# Mutations in a minibinder against an NPH3 domain-containing protein

The target was an NPH3 domain-containing protein from Mesangiospermae.

Target sequence: MIPGDRGSVSVGFLLRLLSIANYLRASPMTKAEHIRRSSLQFEEATVNDLLFPLHSTSEGHSYDIDLVVSVLESLVVLWRRISPAATSQFMASIRKVGKLVDSYLLVAAKDVNMPVSKIVSLSEALPDIARPEHDGLCKAINTYLKVSY

Starting binder sequence: SPPIALAMREFNELFDIINEQIGELKAAGAEEPGNKKRIKELRDIYAKLAQFPKDEVARLEAKQQ

Predicted structure:
């Protein structure tokens, strides 16, 4: 938890900036900074905040999974830097993100055109400590198999 | 505050990127249908981005009321 940057602007605002920067094909350095800022408040996001449109293809699936995975990878790096000081509040934050990601994964799983590689990438983005229970992940995977197979 | 100042810097960078891309399309041929369509898309994004700080300030003020 990095308290100095929290609360000034909403995470939805930050995630919308990231989506615009990605659409504009901003430089990797610019995108990395937007990703970093979004990850600092990621636990405050809703599933709706993560529904980035996929703009550059005619493949038919609606969401930019890779962009969400990039934000999660940044967040996991941050978690590893501060995990030796793990408090109950820090662990609660990690588990809240796990629940959020599994809810988002369920939305992605319902998209009939979603490639299995995106489901796998998203499901593997979090460490096991974020998922003490696997019910949400199992529900999303079962839904994907039913919808797409 | 520092978070708002940081956000304004990021907005200015995105505005600069949009204007640069529009300029490149005009130099490549503003009359070509693909370029014309892309310029319109970029102008629409510019307008939304210009409105974005007003929306966030309104959200924060409503939260304090």
């Amino acid at each position: 938890m990095i308290p100095g940057d929290r609360g000034s602007v909403s995470v939805g605002f930050l995630l919308r900036l990231l989506s615009i920067a990605n659409y504009l094909r901003a430089s990797p350095m610019t995108k990395a900074e937007h990703i970093r800022r979004s990850s600092l408040q990621f636990e405050e996001a809703t599933v709706n905040d993560l529904l980035f449109p996929l703009h550059s293809t005619s493949e038919g699936h609606s969401y930019d999974i890779d962009l969400v995975v990039s934000v999660l990878e940044s967040l996991v790096v941050l978690w590893r830097r501060i995990s030796p000081a793990a408090t109950s509040q820090f662990m609660a934050s990690i588990r809240k993100v796990g629940k959020l990601v599994d809810s988002y994964l369920l939305v992605a799983a319902k998209d009939v055109n979603m490639p299995v590689s995106k489901i796998v990438s998203l499901s593997e983005a979090l460490p096991d400590i974020a998922r003490p229970e696997h019910d949400g992940l199992c529900k999303a995977i079962n839904t994907y198999l039913k919808v797409s197979y | 505050s520092p978070p708002i100042a940081l956000a304004m810097r990021e907005f200015n960078e995105l505005f600069d990127i949009i204007n640069e891309q529009i300029g490149e399309l005009k130099a490549a041929g503003a009359e070509e249908p693909g370029n014309k369509k892309r310029i319109k898309e970029l102008r629409d994004i510019y307008a939304k981005l210009a409105q974005f700080p007003k929306d966030e300030v309104a959200r924060l003020e409503a939260k304090q009321q």

All structures and outcomes described here came from computation, and none was measured.

## Design 1: I45T

Ile45, in the binder's second helix, became threonine. Its original contacts were unknown because the starting binder could not be placed reliably on the target. The design scored far above the start and became the baseline, the running best on which further mutations were made.

Thr45 packed against target Ile20 and Tyr23. A smaller, more polar side chain may have fitted more easily beside the tyrosine.

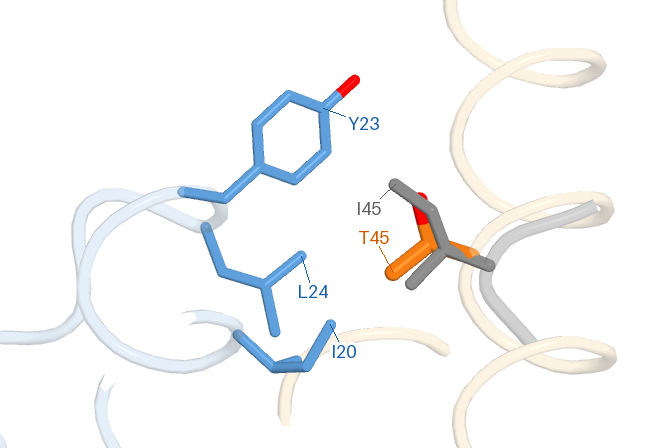
I45T with target Ile20, Tyr23 and Leu24, showing the old side chain in gray, the new one in orange and target residues in blue. Throughout, dashed lines are the polar contacts of just the one model drawn; the discussion ignores those that don't recur across predictions.

## Design 2: P2S, L14Y and R59H

In the binder's first helix, Pro2 had no stable contact, while Leu14 lay against target Leu17, Ile20, Ala21 and His34. Arg59, in the second, formed a salt bridge with target Asp49. Replacing all three gave a design that scored far below the baseline and was discarded.

No reliable binding arrangement remained. Crowding by tyrosine or loss of the charge pair could have contributed, but the effects could not be separated here.

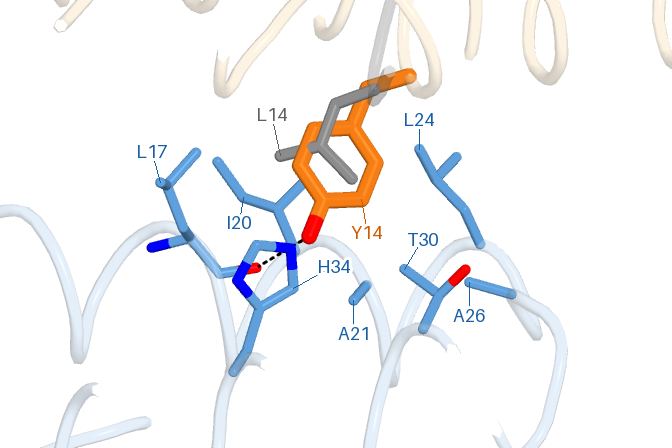
L14Y with target Leu17, Ile20, Ala21, Leu24, Ala26, Thr30 and His34.

## Design 3: P53R

Arginine replaced Pro53, a second-helix residue that touched target Met1. This design scored below the baseline, so proline stayed.

Arg53 found no steady partner, and the binder shifted. Its Ala7 moved from target Val9 to Phe13, while its Thr45 and Phe52 both left target Ile20. That lost packing may have outweighed the contacts gained.

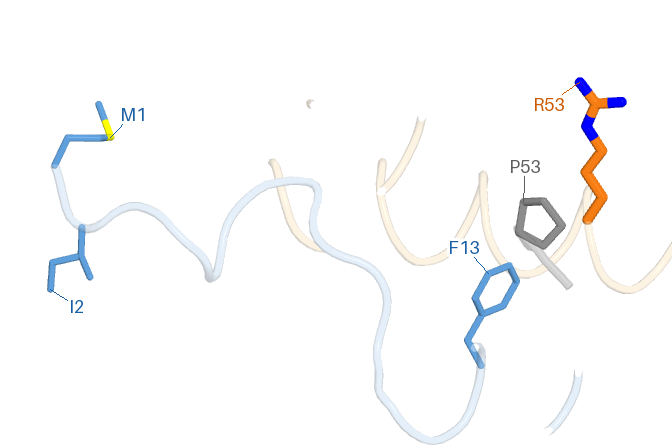
P53R with target Met1, Ile2 and Phe13.

## Design 4: I4M, A7P and R38P

On the first helix, Ile4 had touched target Gly4 and Gly7, and Ala7 had touched target Val9. On the second, Arg38 had hydrogen-bonded to target Tyr23. The combination scored far below the baseline and was dropped.

The binder's position became uncertain. Proline cannot donate a backbone hydrogen bond, so adding one to each helix plausibly distorted the fold, although neither was tested alone.

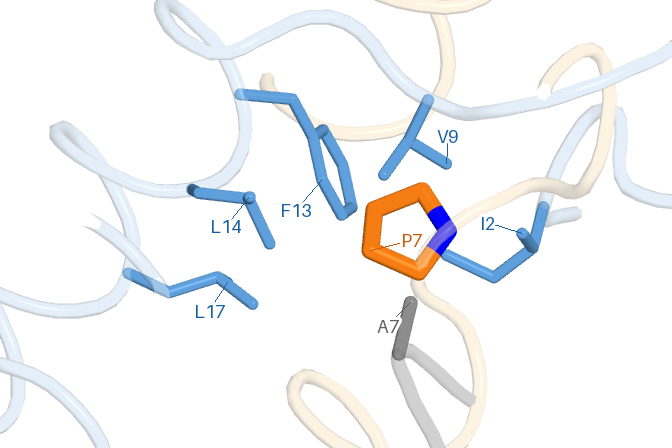
A7P, laid onto the earlier design's pose, with target Ile2, Val9, Phe13, Leu14 and Leu17.

## Design 5: E10L

Leucine replaced Glu10 in the first helix. The glutamate had packed against target His34 and Arg37, forming a salt bridge with the latter, but also sat near the negative charge of target Glu33. Scoring above the baseline, this design took its place.

Leu10 rested against target Glu33, His34 and Arg37. Binder Glu13 gained a hydrogen bond to target Thr30, and binder Arg59 lost its salt bridge. Nonpolar packing without charge repulsion was apparently worth more than the charge pairs given up.

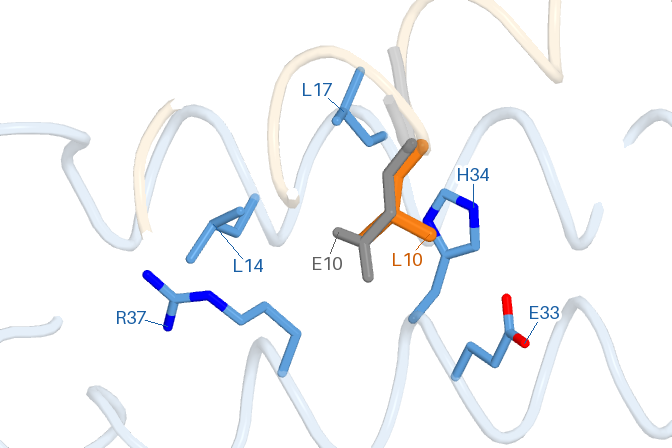
E10L with target Leu14, Leu17, Glu33, His34 and Arg37.

## Design 6: F52I

Phe52, on the second helix, spread across target Phe13, Arg16, Leu17 and Ile20. With isoleucine there, the design scored below the baseline and was set aside.

Ile52 reached only target Phe13 and Arg16, and binder Leu14 also lost target Leu17. In this setting, the smaller side chain probably covered the hydrophobic surface less well.

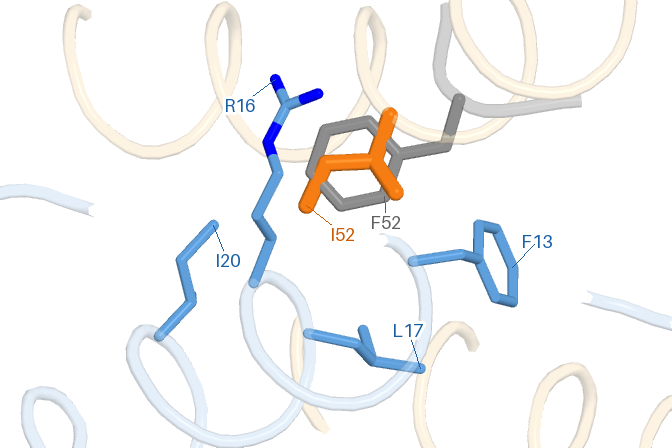
F52I with target Phe13, Arg16, Leu17 and Ile20.

## Design 7: F11T, F52I and P53R

Phe11, on the first helix, contacted target Phe13 and Leu17. Binder Phe52 shared those partners and also reached target Arg16 and Ile20, while binder Pro53 now touched target Phe13. Together, the three mutations scored above the baseline, and all were carried forward.

The binder shifted. Its Thr11 still met target Phe13 and Leu17, its Ile52 met Phe13 and Arg16, and its Arg53 only grazed Phe13. Binder Pro3 gained contacts with target Gly7 and Ser8, and binder Leu6 with target Val9.

F52I and P53R had each scored below their baselines alone, so single mutations were a poor guide to the combination. Shrinking both phenylalanines may have let the helices settle differently, but F11T was never isolated and could not be given the credit.

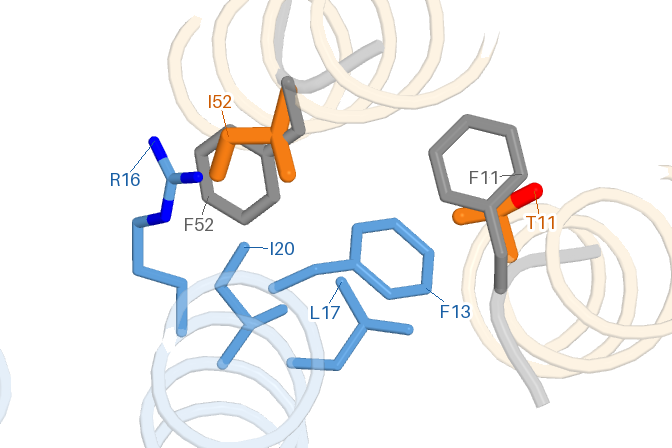
F52I and F11T with target Phe13, Arg16, Leu17 and Ile20.

## Design 8: L14Y

Binder Leu14, now against target Leu17, Ile20 and Ala21, was changed to tyrosine on its own. The result scored below the baseline, and leucine was retained.

Tyr14 kept target Leu17 and Ala21, reached Thr30 and hydrogen-bonded to His34, but lost Ile20. This nonpolar patch seemed to suit leucine better than a long, polar-tipped ring, in keeping with design 2.

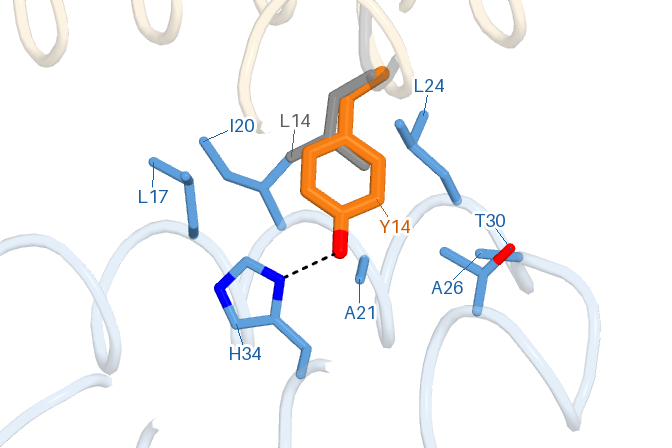
L14Y with target Leu17, Ile20, Ala21, Leu24, Ala26, Thr30 and His34.

## Design 9: L10V

Binder Leu10, which by now touched target Leu17 and His34, was shortened to valine. The design scored about level with the baseline, which stayed unchanged.

Val10 packed against target Phe13 and Leu17. Either aliphatic residue appeared adequate, perhaps because both offered packing without a negative charge near target Glu33.

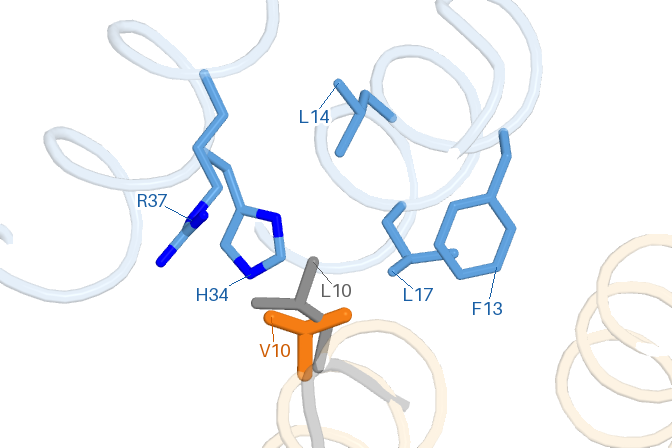
L10V with target Phe13, Leu14, Leu17, His34 and Arg37.

## Design 10: A7M, I17M and R59N

On the first helix, Ala7 touched target Phe13, and Ile17 touched target Leu24 and Ala26. Binder Arg59 lay against target Ser10 and hydrogen-bonded to the backbone of Ser8. This design scored much like the baseline and was not adopted.

Both methionines kept their predecessors' partners, Asn59 only brushed target Ser10, and binder Leu14 gained target Leu24. The positions may have been tolerant, or gains may have offset losses.

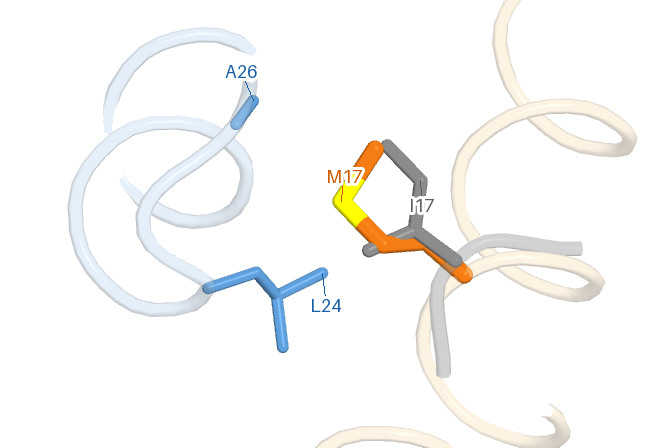
I17M with target Leu24 and Ala26.

## Design 11: K63Y

Lys63, near the end of the second helix, hydrogen-bonded to the backbone of target Asp5. Tyrosine in its place scored about the same, leaving the baseline as it was.

Tyr63 lay against target Arg6 and Gly7, and binder Leu60 gained target Ser8. Packing along this loop may have compensated for the lost bond, or the bond may have mattered little.

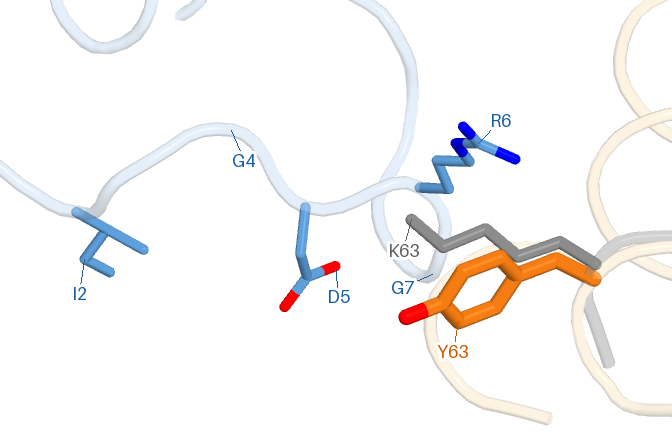
K63Y with target Ile2, Gly4, Asp5, Arg6 and Gly7.

## Design 12: R38K

Binder Arg38, hydrogen-bonded to target Tyr23, became lysine, preserving the positive charge. The design scored on a par with the baseline and was not kept.

Lys38 made only glancing contact with the tyrosine, suggesting that the hydrogen bond added little to predicted binding. Its loss alone was therefore unlikely to explain design 4.

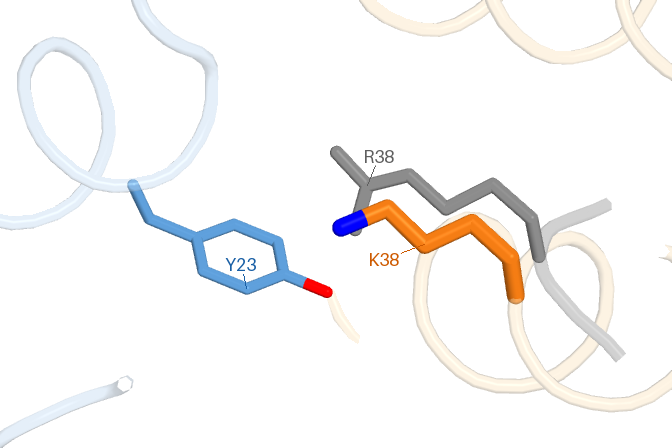
R38K with target Tyr23.

## Design 13: E56L

Leucine replaced Glu56 in the second helix. The glutamate had packed against target Val9 and Phe13 and hydrogen-bonded to both the backbone and side chain of target Ser10. This design scored far below the baseline and was rejected.

Leu56 retained only target Phe13, and the binder moved, its Pro3 leaving target Gly7 and Ser8. The carboxylate probably anchored the binder to this loop through bonds that a leucine side chain cannot make. The same substitution had helped at position 10, where glutamate faced a like charge.

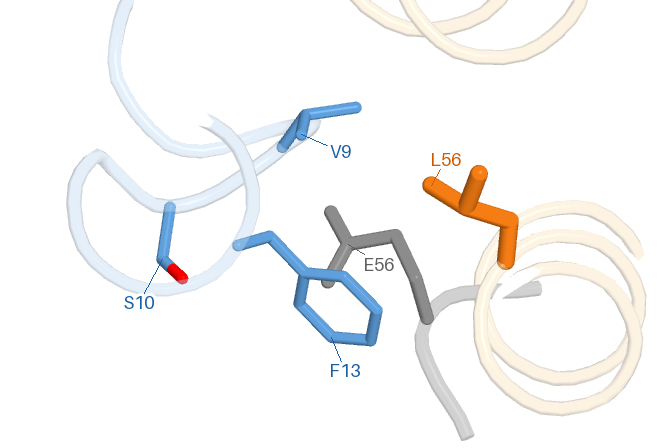
E56L with target Val9, Ser10 and Phe13.

## Design 14: R9D

Arg9, on the first helix, sat near the similarly charged target Arg37, and aspartate reversed its charge. The design scored roughly even with the baseline, so arginine remained.

Asp9 made no lasting target contact. The repulsion it removed was probably weak, and no salt bridge took its place.

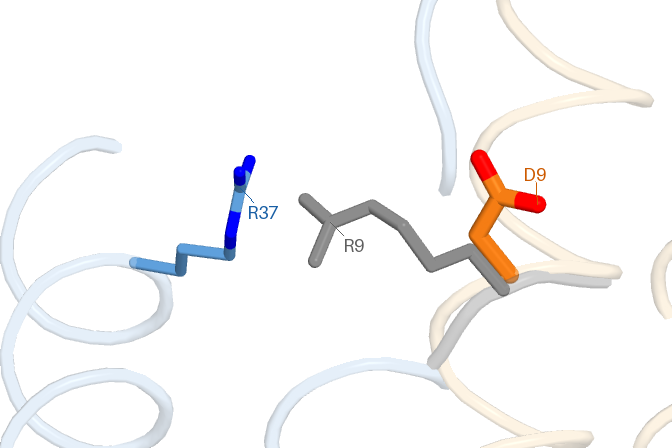
R9D with target Arg37.

## Design 15: Q21L

Gln21, late in the first helix, hydrogen-bonded to the backbone of target Leu24. The leucine variant scored neither clearly above nor below the baseline and was left behind.

Leu21 scarcely reached target Leu24. The hydrogen bond seemed dispensable, perhaps because water could replace it at the edge of the interface.

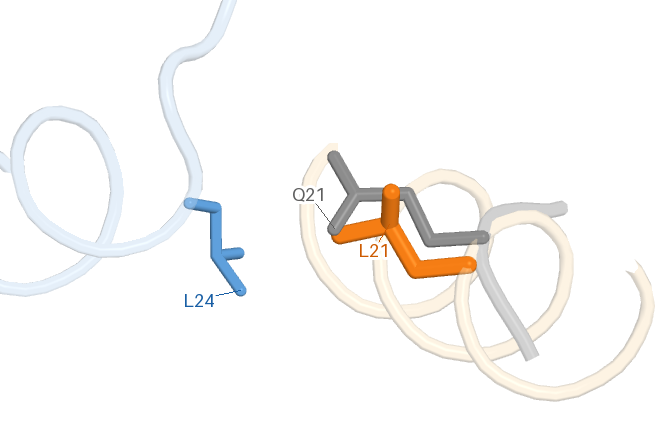
Q21L with target Leu24.

## Design 16: K63I

Binder Lys63, with its bond to the backbone of target Asp5, was changed this time to isoleucine. The design scored about equal to the baseline and did not replace it.

Ile63 only skimmed target Arg6 and Gly7. With lysine, tyrosine and isoleucine faring alike, this position probably contributed little to predicted affinity.

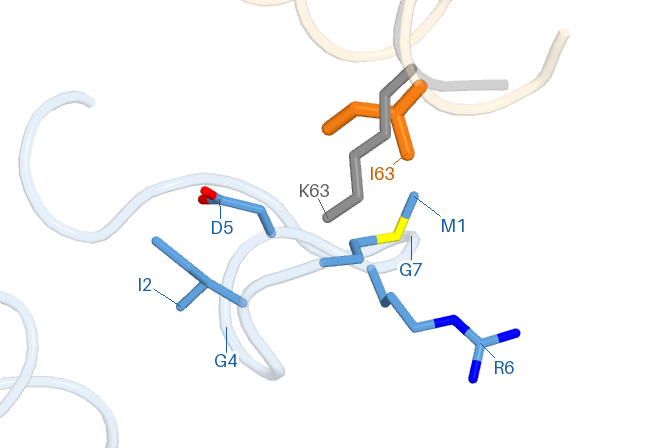
K63I with target Met1, Ile2, Gly4, Asp5, Arg6 and Gly7.

## Design 17: A7Y, Q21Y and T45Q

Binder Ala7 had touched target Phe13, binder Gln21 had bonded to the backbone of target Leu24, and binder Thr45 had rested on target Tyr23. With all three enlarged, the design scored below the baseline and was dropped.

Each kept its partner, and Tyr7 added target Val9. However, binder Pro3, Leu6 and Leu10 lost target Gly7, Val9 and Leu17, respectively. The extra bulk may have loosened the first helix's fit, though no single mutation could be blamed.

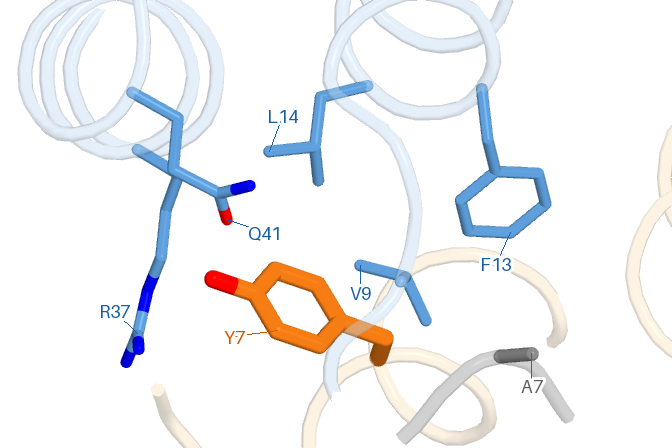
A7Y with target Val9, Phe13, Leu14, Arg37 and Gln41.

## The final design

Design 7 was the best overall, carrying E10L, F11T, I45T, F52I and P53R. It scored far above the start, and its interface was predicted with confidence.

Final binder sequence: SPPIALAMRLTNELFDIINEQIGELKAAGAEEPGNKKRIKELRDTYAKLAQIRKDEVARLEAKQQ

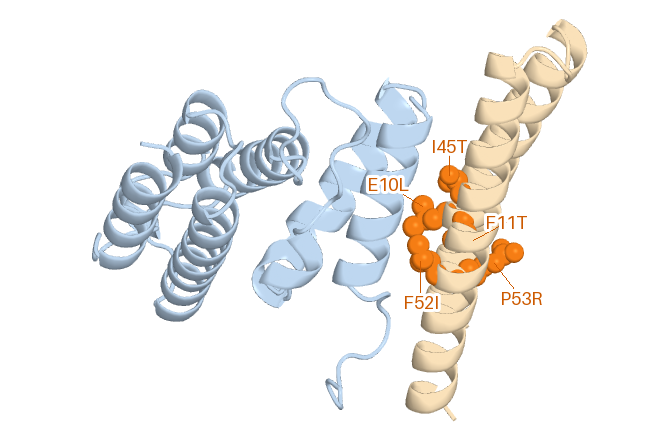
The whole final complex, with the target in pale blue, the binder in pale orange and side chains that differ from the start as orange spheres.

## What this target wants from a binder

The predictions favored moderately sized side chains over the target's hydrophobic face of Phe13, Leu17, Ile20, Ala21 and Leu24. On the binder, that meant leucine or valine at position 10 and leucine at 14, supported by Ile17, Ile18 and Leu49. Threonine was preferred to isoleucine at 45, beside target Tyr23. Binder Thr11, Ile52 and Arg53 were favored as a set.

Among polar contacts, the clearest preference was for binder Glu56, bonded to target Ser10. Binder positions 9, 21, 38 and 63 each tolerated a change that removed their polar interaction.

The predictions disfavored glutamate at binder position 10, tyrosine at 14 and leucine at 56, as well as F52I or P53R alone. With less certainty, because the mutations came in groups, they also argued against prolines at 7 and 38 and against enlarging 7, 21 and 45 together.